The target is a MORN repeat variant from Lishizhenia, possibly a single domain of the protein: MKHLKFLTAVLLSTTLVACGSSDEKKENKTEEQSIDLASLPLKDTTDNNIYQEWYEGHKQIKIKGGLDKDGKRHGVWKFYDVDGKDRSITTYKNGLRHGHTVVYYPNGMLNYKGEYDNDSTVGEWKFYMPDGSISKIVNYDEEK

The starting binder is a nanobody (VHH): EVQLVESGGGLVQAGGSLRLSCVASGIDISKRFMAWYRQPPGNERDWVATIYKGLPSYADSVKGRFTVSRDNAKNTLYLQMNSLEPEDTATYYCWDLDNDIWGQGTLVTVSS

The predicted pose of the binder on its target:
Amino acid sequence: MKHLKFLTAVLLSTTLVACGSSDEKKENKTEEQSIDLASLPLKDTTDNNIYQEWYEGHKQIKIKGGLDKDGKRHGVWKFYDVDGKDRSITTYKNGLRHGHTVVYYPNGMLNYKGEYDNDSTVGEWKFYMPDGSISKIVNYDEEK
Amino acid sequence: EVQLVESGGGLVQAGGSLRLSCVASGIDISKRFMAWYRQPPGNERDWVATIYKGLPSYADSVKGRFTVSRDNAKNTLYLQMNSLEPEDTATYYCWDLDNDIWGQGTLVTVSS
């Protein structure tokens, strides 16, 4: 497992490197010149407090979104299919679904969209056929 | 390539207002989830607001005071901040989730 100096390289590649850092740009690492993707952790939190999770093999992001100070999902969260297409986008508040949600078919067309209030369905929900036509509309505020 | 540039930050007294701008190039913001985050001094970045296809969402701490919007012709994302409080002091960033691209940030300082 790379200790995350990780593509630091990549990022600062350019500029600050006028000095040629650095450090151990390759500390110990000559013959093991390639990074074994299978050994990288499938779950990580970036320096910008964004959670990331990959499908096995570490080639395709599976889930990405922000965290609150307690480590719970907070803000926009996006789920990807194995081929990298959008699968769903949902807003969370402190671990609960809260706000808009949008879910797609594998062909990229909308499957449904609606809104949650702390994991409860609220408001108008629209469901679509794979060809984009509306299949049904439900208003949960009226049906309660 | 893809760039996001924030502007509009500054020093403002509590109760005041500011409007932040995020000018994008290399992407079409009308087709993306765009978000505002902020990083208070000494803390981690925290979600503020999101907009997708005209549908905004807000963190509870800013709901009713902040409004996210965009101007597609100028490819610019806005954050209107009203009734500012000292706790709103932070560096504010815009974020393109799919490309994982952040702007360089604009500092907002709210004094009492």

Residues are numbered sequentially along each chain, not by an antibody scheme. The site lies mainly on the target's β-strands, where the hydrophobic I50, V76 and I89 sit among polar and charged residues such as K64, K78, Y80 and H100, with loops contributing N48, D86 and K93. All structures and binding outcomes here are computational predictions, and none has been measured.

## Variant 1: Y52F+D98E

In the starting design, Y52 in CDR2 hydrogen-bonds to target Y104, while D98 in CDR3 forms a salt bridge with target K78, hydrogen-bonds to Y80 and lies near the like-charged D86. With both changed, predicted affinity is much lower, and no reliable binding pose emerges. Either the missing hydroxyl or the longer acid could be responsible.

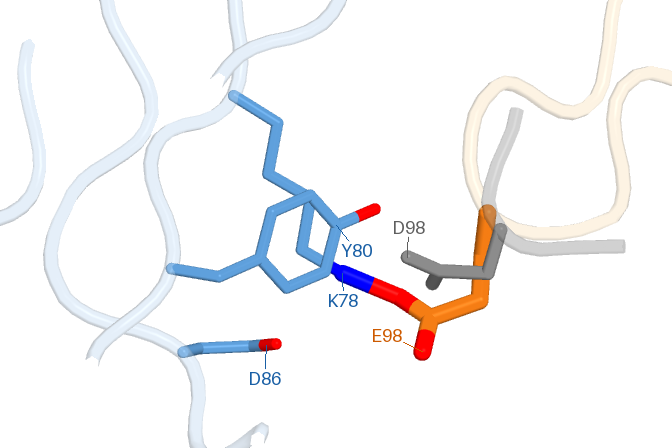
D98E beside target K78, Y80 and D86, with the old side chain gray, the new one orange and target residues blue. The close-ups each come from a single predicted structure, whose polar contacts are dashed; the description keeps to bonds found in a majority of the models.

## Variant 2: S57K

S57 in CDR2 only grazes target T91 and H100. The lysine variant is a far poorer predicted binder than the start. It cannot be placed with confidence, perhaps because a long, charged side chain does not fit where serine sat.

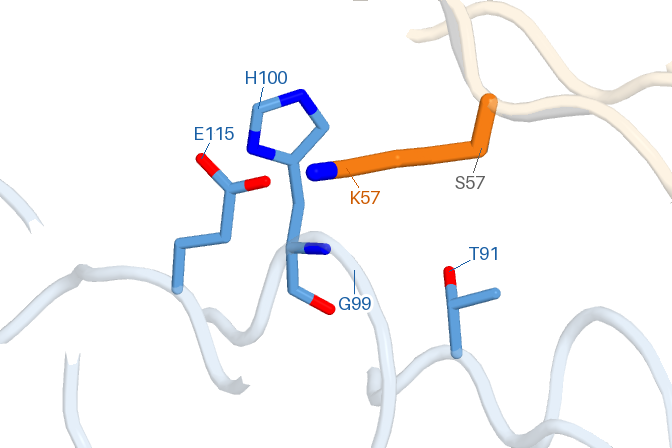
S57K overlaid on the earlier pose, with target T91, H100 and E115.

## Variant 3: F33M

F33 in CDR1 rests against target V76 and I89. Methionine gives much higher predicted affinity, and this variant becomes the working design. M33 keeps both contacts and also reaches target K78, suggesting that a flexible hydrophobic chain follows this surface better than a rigid ring.

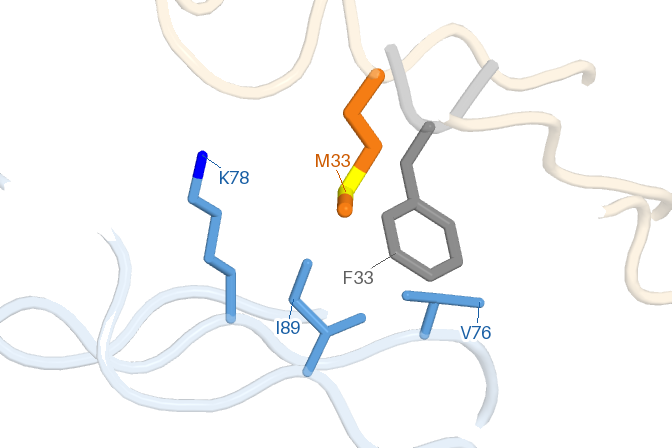
F33M with target V76, K78 and I89.

## Variant 4: Y52R

In the working design, Y52 hydrogen-bonds to target D86 and lies against I89. Predicted affinity is far lower with arginine, and the binding mode is unresolved. Although arginine could in principle pair with target D86, it probably cannot reproduce the combination of ring and hydroxyl.

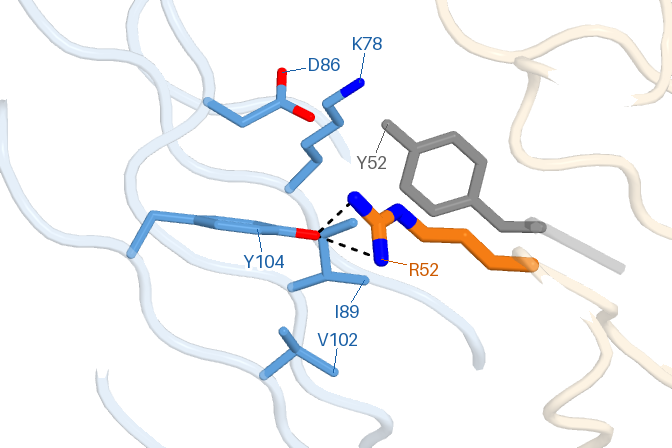
Y52R with target K78, D86, I89 and Y104.

## Variant 5: M33I+W95M

M33 contacts target V76, K78 and I89, and W95 in CDR3 covers target I50 and K64. The double change makes a much poorer predicted binder. I33 keeps the same partners, but M95 retains only target I50. Binder L97 also loses its packing with target K78, while binder S57 gains a hydrogen bond to target T91. Reduced packing or the branched shape of isoleucine may be at fault, and this variant cannot separate the two.

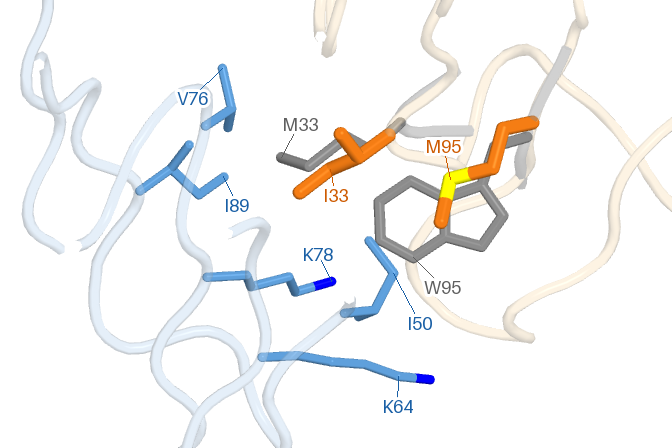
M33I+W95M with target I50, K64, V76, K78 and I89.

## Variant 6: D98Y+D100Q

D98 bonds to target K78 and Y80, whereas its CDR3 neighbour D100 merely brushes target Q52 and K64. Replacing both leaves predicted affinity much lower, without a dependable pose. Loss of the salt bridge is a plausible cause, though D100Q may contribute.

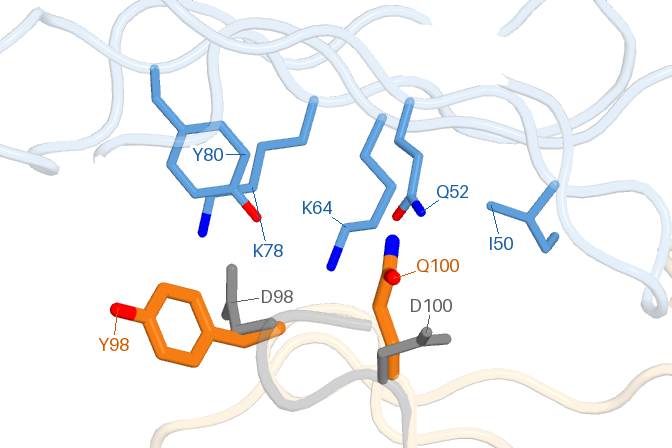
D98Y+D100Q overlaid on the earlier pose, with target Q52, K64, K78 and Y80.

## Variant 7: L55I+D98G

L55 in CDR2 leans on target H100, and D98 engages target K78 and Y80. This variant is a far poorer predicted binder, with no well-defined complex. Glycine removes the carboxylate and may loosen CDR3, but an effect of L55I cannot be excluded.

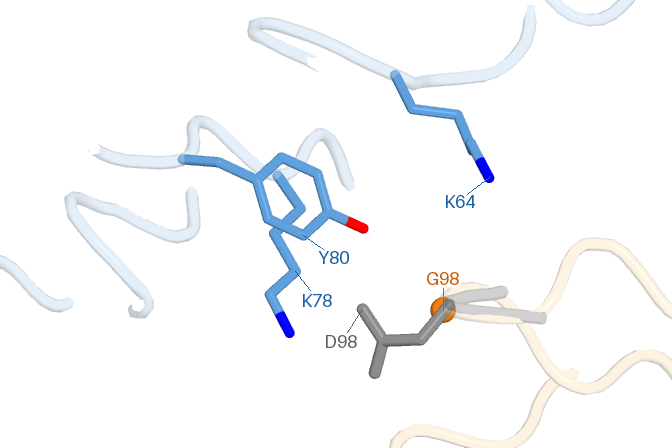
D98G overlaid on the earlier pose, with target K64, K78 and Y80.

## Variant 8: M33R+L55V

M33 sits on target V76, K78 and I89, and L55 on target H100. Together the changes give much lower predicted affinity and an uncertain pose. Arginine would bring a positive charge onto a hydrophobic patch beside a lysine, which is probably unfavorable, and the shorter valine may also lose contact.

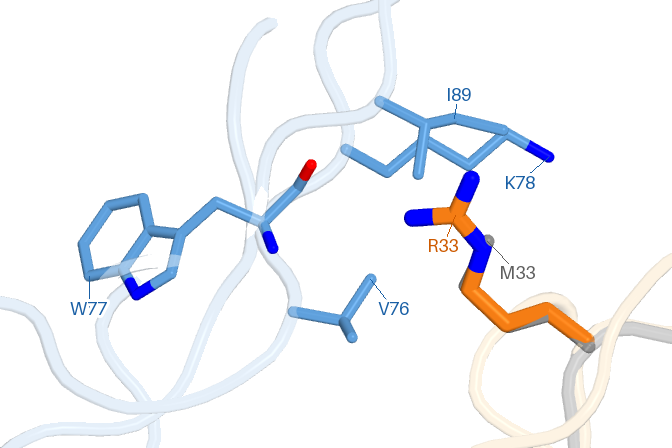
M33R overlaid on the earlier pose, with target V76, K78 and I89.

## Variant 9: D98I

Here D98, the partner of target K78 and Y80, changes alone. Predicted affinity falls steeply, and no convincing pose is found. Isoleucine can form neither the salt bridge nor the side-chain hydrogen bond, which suggests that these interactions anchor CDR3.

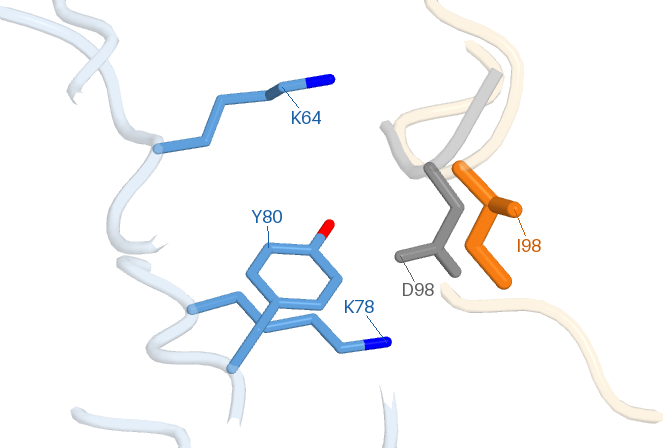
D98I overlaid on the earlier pose, with target K64, K78 and Y80.

## Variant 10: L97Q

L97 in CDR3 lies against target K64 and K78 and hydrogen-bonds to K64 through its backbone. The glutamine variant is a better predicted binder and becomes the working design, now F33M+L97Q. Q97 keeps the backbone bond and adds hydrogen bonds to the main chain of target K64 and V76, so its amide probably satisfies polar groups that leucine could not. Elsewhere, binder Y52 gains a hydrogen bond to target K78 and packing with D86, and binder K53 forms a salt bridge with target D86.

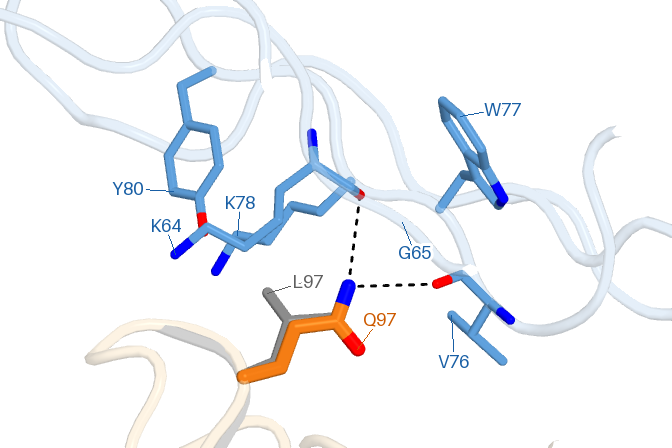
L97Q with target K64, G65, V76 and K78.

## Variant 11: D98I

With Q97 now beside it, D98 still bonds to target K78 and Y80. Isoleucine again yields a much poorer predicted binder that cannot be placed reliably. The added hydrogen bonds of Q97 apparently do not compensate for losing the aspartate.

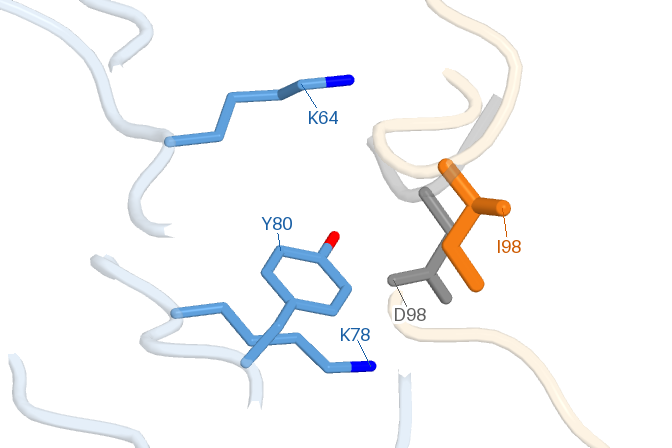
D98I overlaid on the earlier design's pose, near target K64, K78 and Y80.

## Variant 12: W95Q

W95 packs against target I50 and K64. With glutamine, predicted affinity is essentially unchanged, and the working design keeps tryptophan. Q95 hardly reaches target I50, and binder Q97 loses its bonds to target K64, so the contacts do not explain this tolerance. The result hints that M33I was costly in variant 5, although both the background and the replacement at 95 differ.

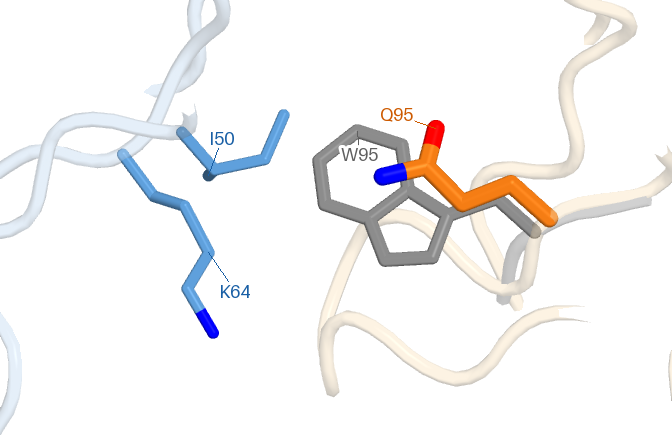
W95Q with target I50 and K64.

## Variant 13: D98E

This change keeps the charge with which D98 meets target K78 and Y80, and adds a methylene group. Predicted affinity is much lower, and no credible pose results. Charge alone therefore seems insufficient: the carboxylate probably has to sit at aspartate's shorter reach.

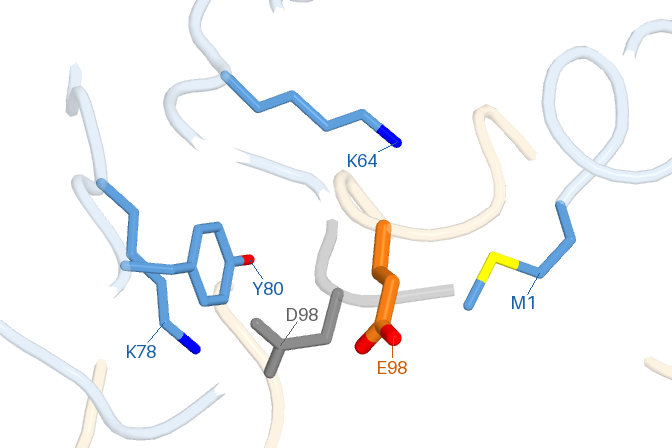
D98E with target K64, K78 and Y80.

## Variant 14: L55F+P56I

In CDR2, L55 rests on target H100, which P56 only skims. The pair gives higher predicted affinity and is carried into the working design. F55 spreads across target V76, I89, H100 and V102, while I56 remains peripheral. Binder S57 gains a hydrogen bond to target T91, and binder K53 loses its salt bridge with target D86. Broader aromatic packing is a likely explanation, but removing proline may also help by freeing the backbone.

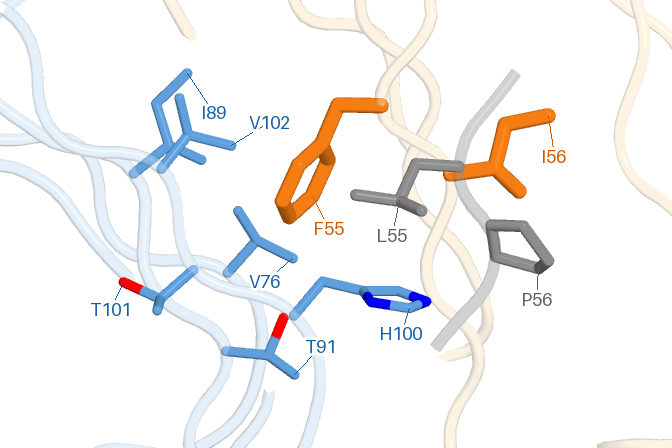
L55F+P56I with target V76, I89, T91, H100 and V102.

## Variant 15: N99L

N99 in CDR3 makes only marginal contact with target K64. Leucine leaves predicted affinity about the same and is not adopted. L99 has no persistent partner on the target, which probably explains its small effect, although binder R45 gains a hydrogen bond to target N48.

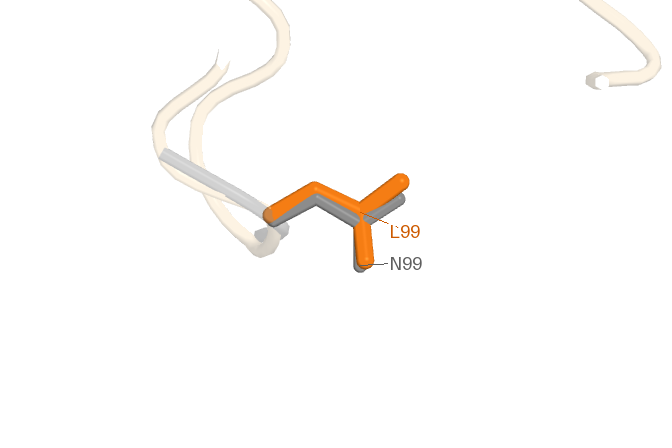
N99L, with no target residue close enough to be drawn.

## The final design and the target's preferences

The best design, F33M+L55F+P56I+L97Q, is a far better predicted binder than the start and has a confidently modelled interface: EVQLVESGGGLVQAGGSLRLSCVASGIDISKRMMAWYRQPPGNERDWVATIYKGFISYADSVKGRFTVSRDNAKNTLYLQMNSLEPEDTATYYCWDQDNDIWGQGTLVTVSS

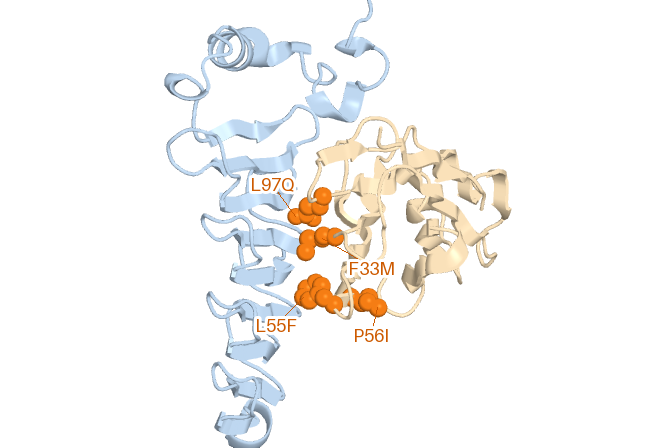
The final complex, with the target pale blue, the binder pale orange and the side chains that differ from the start as orange spheres.

The predictions favor hydrophobic cover over target V76 and I89, supplied by a flexible methionine at binder position 33 and a phenylalanine at 55, the latter tested only alongside I56. They also favor precisely placed polar groups: aspartate at 98 for target K78 and Y80, glutamine at 97 for the backbone of target K64 and V76, and tyrosine at 52 for target D86 and I89. Binder framework residues, including W47, D60 and W102, complete the interface but were never varied.

The clearest change to avoid is replacing D98, even with glutamate. Every variant that introduces a long, positively charged side chain, at 52, at 57 or (in a paired change) at 33, also has much lower predicted affinity. Binder positions 95 and 99 appear more permissive, accepting glutamine and leucine respectively with little predicted gain or loss.